Mutating a minibinder against a TetR family regulator

The target is a TetR family transcriptional regulator from Bacillota, or possibly one domain of it.

Target sequence: MTLNEKVTMKDLLSEGLYILMQQKPFEKITIKQICDKTGVIRGTFYNHFMDKYEALEYLIHRMFYKGIEHESNPQIIKHIFQTVSDDRDFFKSCYRITGQNGFEDLMSNVFKEIFRNVFSYLDVSRLDSRFTVDFLVDYYANDLLYFLKYWISRNFEPDVETYYAKIDILFKNSIKELNIRYMDKS

Its site combines nonpolar helical surfaces, including Phe115, Val118, Phe119, Tyr140 and Phe171, with loops carrying Asn73, Asp123, Arg126 and Leu127. The 66-residue binder meets it with an N-terminal loop and two helices.

Starting binder: ERFKLVKISPEQQKKMQEEIDDFLDKMEEGTAEDEDGNLLDPEEAEAEFILFFFDLIFSILFYDLD

In silico complex, binder last:
Amino acid sequence: MTLNEKVTMKDLLSEGLYILMQQKPFEKITIKQICDKTGVIRGTFYNHFMDKYEALEYLIHRMFYKGIEHESNPQIIKHIFQTVSDDRDFFKSCYRITGQNGFEDLMSNVFKEIFRNVFSYLDVSRLDSRFTVDFLVDYYANDLLYFLKYWISRNFEPDVETYYAKIDILFKNSIKELNIRYMDKS
Amino acid sequence: ERFKLVKISPEQQKKMQEEIDDFLDKMEEGTAEDEDGNLLDPEEAEAEFILFFFDLIFSILFYDLD
């Protein structure tokens, strides 16, 4: 967070959560501890977040946004993997959060939001009903989630530039591969 | 809308929409062509549109590394 930007209460609370996550597992962090760390009462937290999982989701979105806020044309998928690579210990601790609203749900929602946002700029009402936006969003978000989980489980090997290049190739070639294969049969 | 991760300029949005609509118009008219100028039958045109559409989406999210 730069000193030139206004700090919101959500920013403060989520930063307190980040600091606490450096000290203990997420599951052991309480709302009271977040409030004590940030100097507010419990009611203030609940004015902004329903629970600590929502605060974590806010924190992660803020982390991803920070690196692109001044870019006119960011490579958002590369940036997400770069952000994860730049704060490995934090994202490893997130990776250990299982169950509903854990790491898988949080990152799946980030990727789904990205794809939905792209589609929201376009009028797709004329598209064939065989492919719905929801179906495609789910498919590609789950692909990206798999790649992220695998890379974290491999202790971030290979480096982010090498790994992202593989993802980029696989996504381009999955679409072009189908076209090339069917062009050969015509 | 605190942390918007996707940025598409109004000019880029308009251009993308015009390309999509143009392709769909040609499909409906039966005038869609491949890269060599050959007319596509309806099934071929739909396959080409799907590839075109997703290439457009991925260009926003994944810039080429070259």
């Amino acid at each position: 967070m730069t000193l030139n930007e206004k700090v919101t209460m959500k920013d403060l609370l989520s930063e307190g959560l980040y600091i606490l996550m450096q000290q203990k597992p997420f599951e052991k962090i309480t709302i009271k501890q977040i409030c004590d760390k940030t100097g507010v009462i419990r009611g203030t937290f609940y004015n902004h977040f329903m629970d600590k999982y929502e605060a974590l989701e806010y924190l992660i979105h803020r982390m991803f946004y920070k690196g692109i806020e001044h870019e006119s044309n960011p490579q958002i998928i590369k940036h997400i993997f770069q952000t994860v690579s730049d704060d490995r210990d934090f994202f490893k601790s997130c990776y250990r959060i299982t169950g509903q609203n854990g790491f898988e749900d949080l990152m799946s929602n980030v990727f789904k939001e990205i794809f939905r946002n792209v589609f929201s700029y376009l009028d797709v009402s004329r598209l064939d009903s065989r492919f719905t936006v929801d179906f495609l969003v789910d498919y590609y978000a789950n692909d990206l989630l798999y790649f992220l989980k695998y890379w974290i489980s491999r202790n971030f090997e290979p480096d982010v530039e090498t790994y992202y290049a593989k993802i980029d190739i696989l996504f381009k070639n999955s679409i072009k591969e189908l076209n090339i294969r069917y062009m050969d049969k015509s | 809308e605190r942390f918007k991760l996707v940025k598409i300029s109004p000019e880029q949005q308009k251009k993308m929409q015009e390309e999509i609509d143009d392709f769909l118009d040609k499909m409906e008219e039966g005038t869609a062509e491949d890269e060599d100028g050959n007319l596509l039958d309806p099934e071929e045109a739909e396959a080409e549109f799907i590839l075109f559409f997703f290439d457009l989406i991925f260009s926003i999210l994944f810039y080429d590394l070259d």

All structures here are computed rather than measured, as is every verdict on whether binding rises, falls or holds. Each step mutates the baseline, the best binder so far.

1. Does the variant with E46A and D55E, both in helix 2, bind the target less well than the baseline? Prediction: No, about as well. Ala46 gives up a salt bridge to target Arg130 but also escapes the like charge of Asp128, effects that may cancel. Binder Glu55 only grazes target Ile175. Neither mutation is kept.

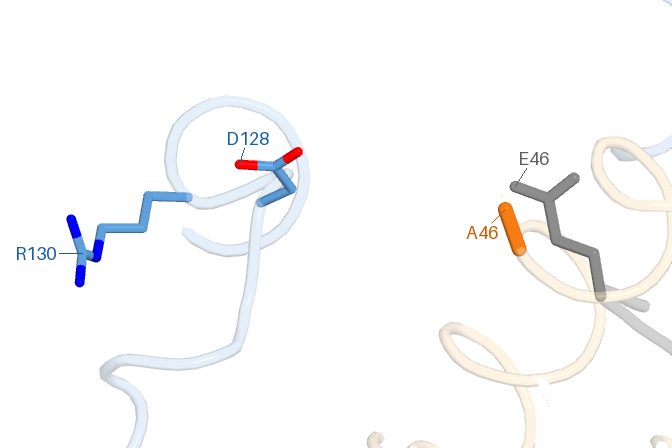
E46A beside target Asp128 and Arg130, with the old side chain gray, the new one orange and target residues blue. Here and below, any dashes link polar atoms that lie close in one sampled model; the text follows the consensus of the predictions, so the two can differ.

2. Does L5Y, in the N-terminal loop, weaken binding? Prediction: No, binding looks unaffected. Like the leucine, Tyr5 packs against target Phe64, Tyr65 and Ile114. It adds hydrogen bonds to target His61 but leaves Ile76, and binder Lys4 loses target Tyr121. The exchange seems even, and Leu5 stays.

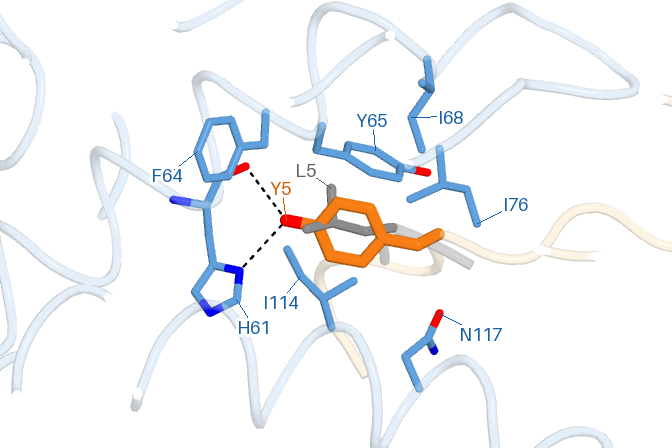
L5Y among target His61, Phe64, Tyr65 and Ile114.

3. Would L24F, in helix 1, make the binder hold the target any differently from the baseline? Prediction: Yes, more strongly. Leu24 rests only on target Arg126, whereas Phe24 also reaches Val124 and Leu127. The broad ring probably covers more of this loop's nonpolar surface. L24F joins the baseline.

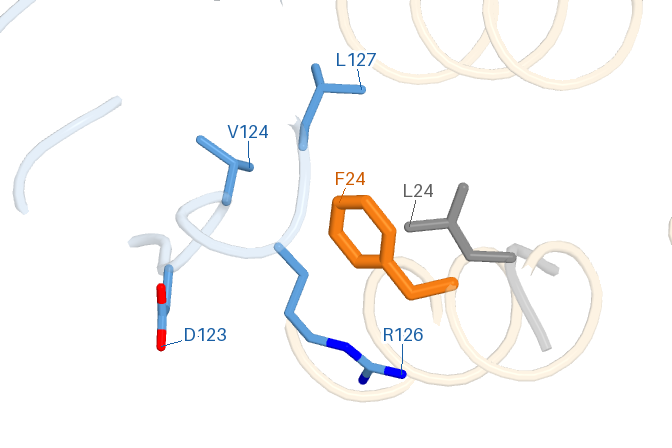
L24F with target Val124, Arg126 and Leu127.

4. Does the variant with V6F, in the N-terminal loop, bind less well than the baseline? Prediction: Yes, far less well. Val6 lies against target Ile114, Asn117 and Val118, its backbone hydrogen-bonded to Tyr121. Phe6 trades Ile114 for packing on target Ile76 and Tyr121, and loses that bond. Its bulk may displace the binder's loop, so Val6 stays.

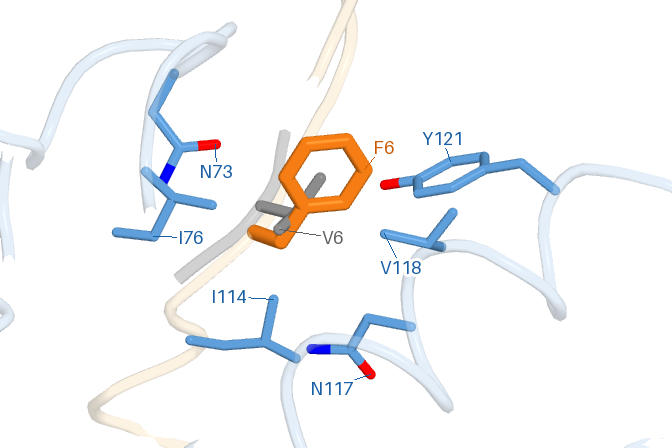
V6F near target Ile76, Ile114, Asn117, Val118 and Tyr121.

5. Do Q13M and Q17G in helix 1, L40I in the connecting loop and A47Y in helix 2 together weaken binding? Prediction: Yes, greatly. The variant has no reliably modelled placement on the target. In the baseline, Gln13 and Gln17 hydrogen-bond to the backbone of target Tyr121 and Asp123, while binder Leu40 and Ala47 make no lasting contact. Losing the amides could matter, as could glycine's poor fit in helices, but no mutation can be singled out. All are dropped.

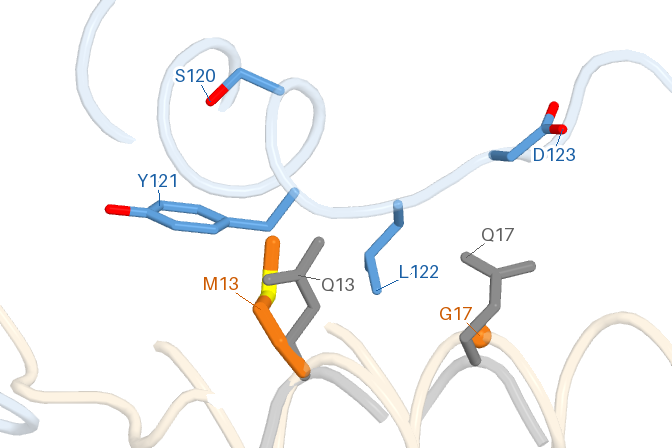
Q13M and Q17G overlaid on the baseline's pose, near target Tyr121 and Asp123.

6. Would I50L, in helix 2, change how the binder holds the target? Prediction: Yes, it binds more weakly. Ile50 sits against target Thr132, while Leu50 meets Phe131 and Leu136. Elsewhere, binder Asp21 loses its salt bridge to target Arg126. The new packing looks reasonable, so the contacts do not clearly explain the decline. Ile50 stays.

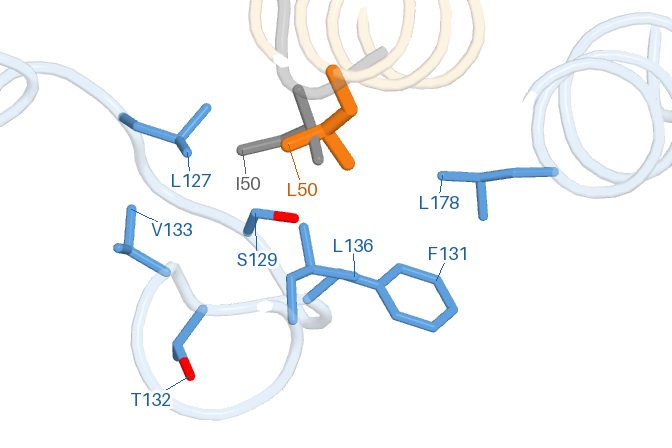
I50L with target Phe131, Thr132 and Leu136.

7. Does the variant with E46L, I50L and D55K in helix 2, plus D64E in the tail, bind less well than the baseline? Prediction: No, it binds better. Leu46 replaces a hydrogen bond to target Ser129 with packing on Asp128 and Phe131, and Leu50 also meets Phe131. Where Asp55 only brushed target Ile175, Lys55 lies along Lys172 and forms a salt bridge with Glu177. Binder Glu64 has no lasting contact. Since I50L alone was unfavorable, the gain presumably comes from the other mutations or the combination. All four are carried forward.

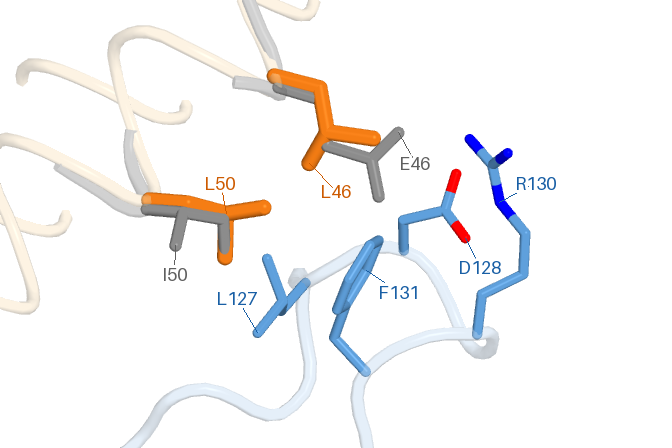
E46L and I50L near target Asp128 and Phe131, with the earlier binder overlaid on the variant's pose.

8. Does F53L, in helix 2, weaken binding? Prediction: No, it strengthens it. Phe53 presses against target Phe119, Leu122, Val124, Leu136 and Tyr140, which Leu53 touches only lightly. Meanwhile, binder Val6 regains a backbone hydrogen bond to target Tyr121 that was lost in step 7. The smaller side chain may relieve crowding, though the contacts alone do not establish this. F53L is kept.

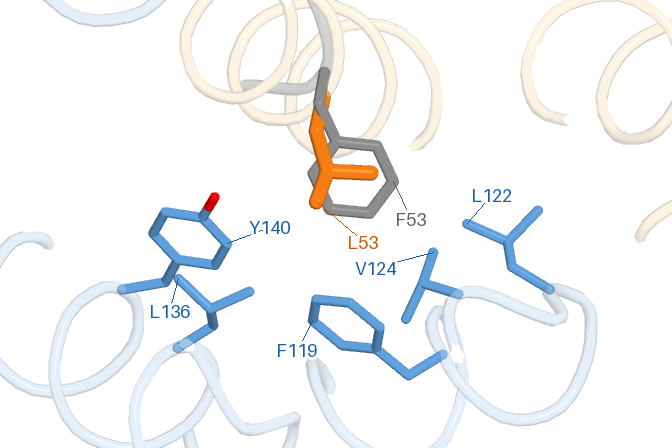
F53L among target Phe119, Leu122, Val124, Leu136 and Tyr140.

9. Would V6F in the N-terminal loop, paired with I60A in helix 2, alter binding? Prediction: Yes, it is weaker. Phe6 picks up target Pro74 and Ile114 but loses its packing and backbone bond with Tyr121. Ala60 gives up isoleucine's contact with target Val118 and merely skims Pro74. Either mutation could contribute, and neither is kept.

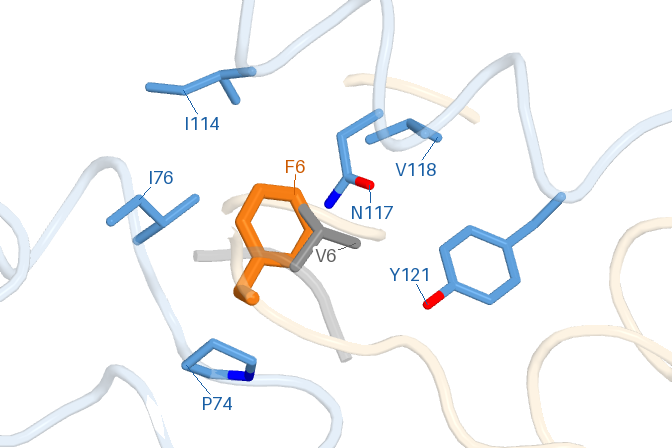
V6F near target Pro74, Ile114, Val118 and Tyr121.

10. Does the variant with R2M in the N-terminal loop, D25E in helix 1, and F49Y and I57W in helix 2 bind less well than the baseline? Prediction: Yes, far less well. Its position on the target is uncertain, so new contacts cannot be read. In the baseline, Arg2 and Asp25 form salt bridges with target Asp11 and Arg126, and Phe49 rests on target Leu127. Binder Ile57 nestles among target Phe115, Val118, Phe119 and Tyr140, where tryptophan may be too large, but that mutation is not isolated. The set is discarded.

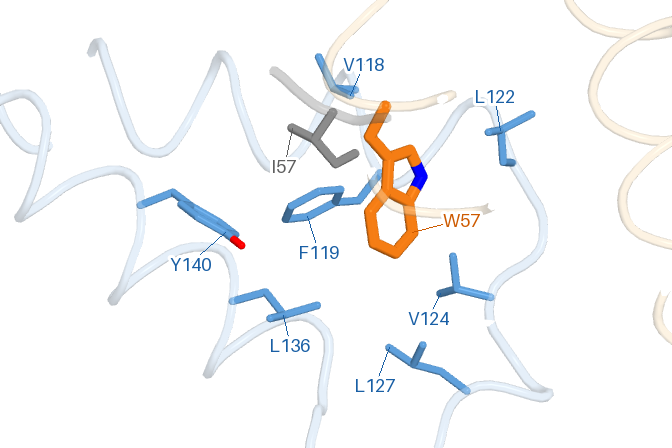
I57W with target Val118, Phe119 and Tyr140.

11. Does V6F by itself weaken binding in the current baseline? Prediction: Yes, it does. Phe6 packs on target Pro74, Ile76 and Val118 but loses valine's backbone hydrogen bonds to Asn117 and Tyr121. The Tyr121 bond disappears in every Phe6 variant, suggesting that the ring pushes the binder's loop out of place. Val6 remains.

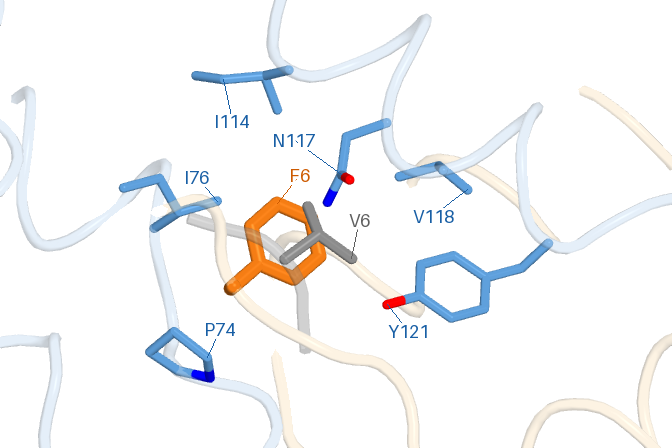
V6F beside target Pro74, Ile76, Asn117, Val118 and Tyr121.

12. Would F62R, at the end of helix 2, leave binding any different from the baseline? Prediction: No, essentially no different. Phe62 packs broadly, including on target Ile77, Tyr164 and Phe171. Arg62 surrenders most of this and forms a salt bridge with target Asp168, though close to the like charge of Lys172. The polar gain may offset the lost packing. Phe62 stays.

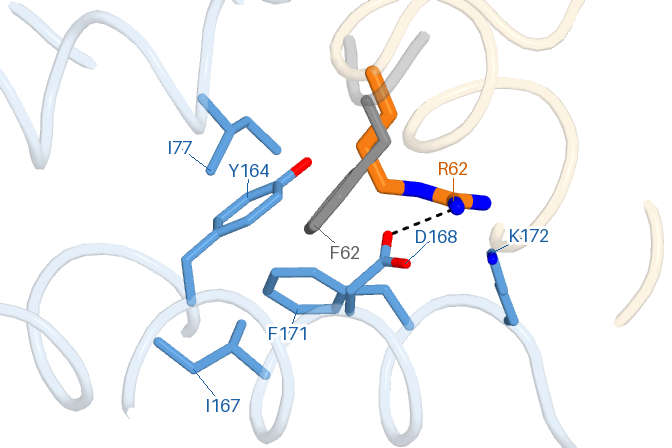
F62R near target Ile77, Tyr164, Asp168, Phe171 and Lys172.

13. Does the variant with Q17I, in helix 1, bind less well than the baseline? Prediction: Yes, far less well. No dependable complex emerges from the modelling. Gln17 lies against target Asp123 and hydrogen-bonds to its backbone, which an isoleucine side chain cannot do. Together with step 5, this suggests that the amide helps anchor the helix. Gln17 is retained.

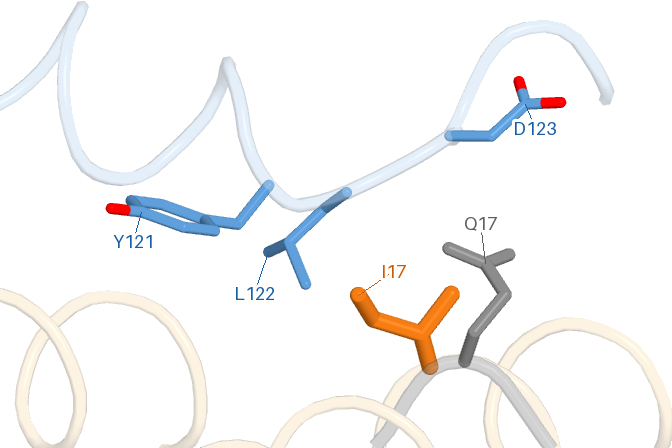
Q17I overlaid on the baseline's pose, near target Tyr121, Leu122 and Asp123.

14. Do R2T in the N-terminal loop and F58Y in helix 2 weaken binding? Prediction: No, binding looks unaffected. Thr2 exchanges arginine's bonds to target Lys6, Asp11 and Tyr58 for contact with Glu113. Binder Tyr58 keeps target Phe171 but leaves Phe115 and Tyr140. The contacts do not explain why these losses cost so little. The baseline stands.

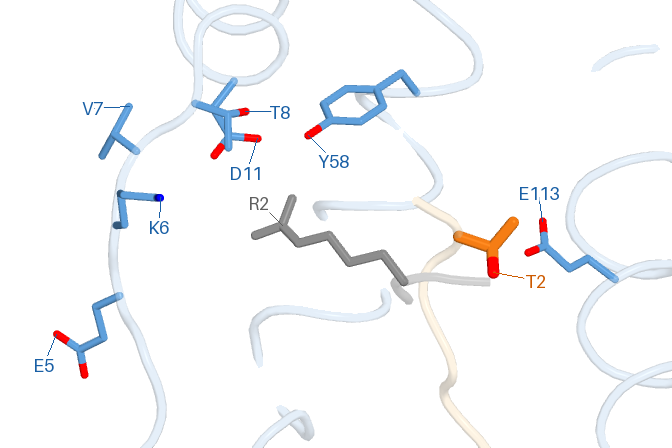
R2T with target Lys6, Asp11, Tyr58 and Glu113.

15. Would F62H and Y63G, where helix 2 meets the tail, change binding? Prediction: Yes, the variant binds more strongly. His62 packs less widely than phenylalanine but keeps target Ile77 and Tyr164, and hydrogen-bonds to Tyr164 and Asp168. Gly63 sheds tyrosine's contact with target Lys172 and makes a backbone hydrogen bond to Asn73, while binder Glu64 pairs with target Lys172. A polar ring and a flexible neighbor may suit this charged edge, though their shares cannot be separated. Both are kept.

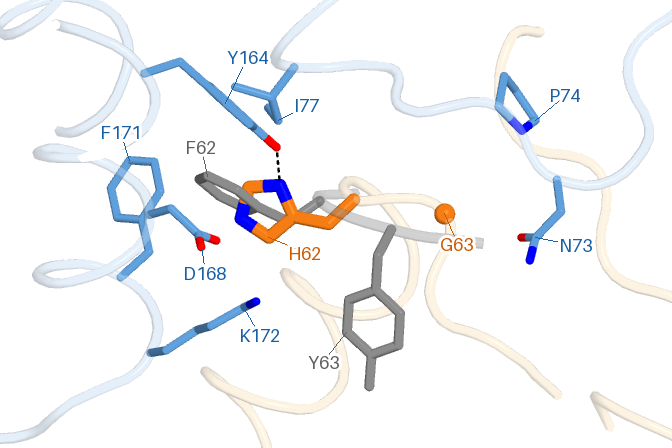
F62H and Y63G near target Asn73, Ile77, Tyr164, Asp168 and Lys172.

16. Does the variant with E28D, in helix 1, bind less well than the baseline? Prediction: No, about as well. The shorter Asp28 preserves the salt bridge to target Arg126, although binder Asp21 loses its own. Either acid appears adequate here, and Glu28 stays.

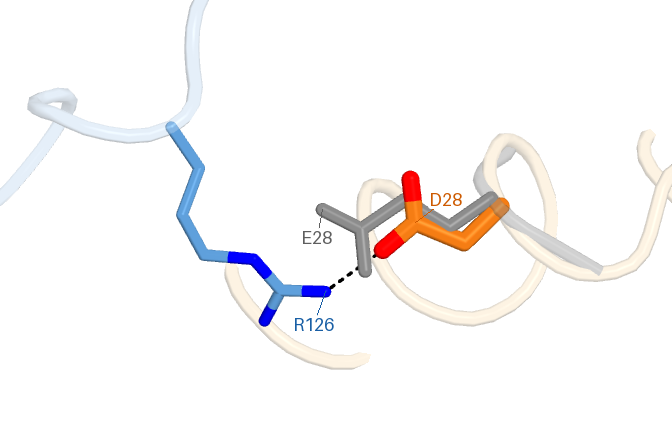
E28D beside target Arg126.

The best design is that of step 15, carrying L24F, E46L, I50L, F53L, D55K, F62H, Y63G and D64E. It is predicted to bind far better than the starting binder, with a confidently modelled interface.

Final binder: ERFKLVKISPEQQKKMQEEIDDFFDKMEEGTAEDEDGNLLDPEEALAEFLLFLFKLIFSILHGELD

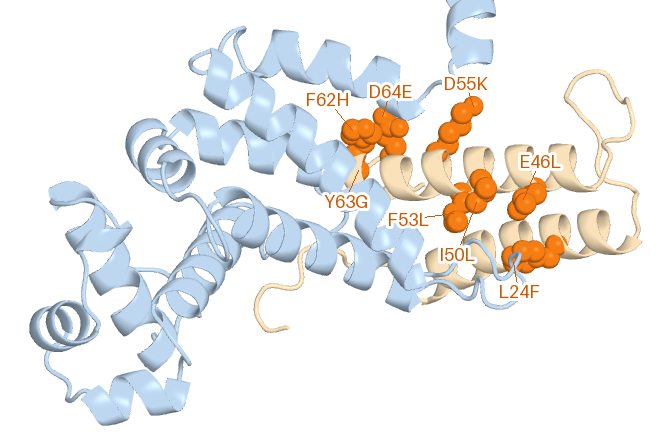
The whole final complex, with the target pale blue, the binder pale orange and side chains that differ from the start as orange spheres.

What does this target want from a binder? The predictions favor a nonpolar face on helix 2, where Leu53, Phe54, Ile57, Phe58 and Leu61 cover target Phe115, Val118, Phe119, Tyr140 and Phe171. Leucine is preferred to phenylalanine at binder position 53, so more contact is not always better. On helix 1, they favor an aromatic ring at 24 and glutamine at 17, with nearby acids facing target Arg126. The N-terminal loop does best with compact valine at 6, while 5 accepts leucine or tyrosine.

Other preferences are supported only in combination: binder Leu46 and Leu50 against target Phe131 along with Lys55 facing target Glu177, and binder His62 with Gly63 near target Asp168 and Asn73. The predictions argue against phenylalanine at binder position 6, removing the amide at 17, and introducing I50L on its own.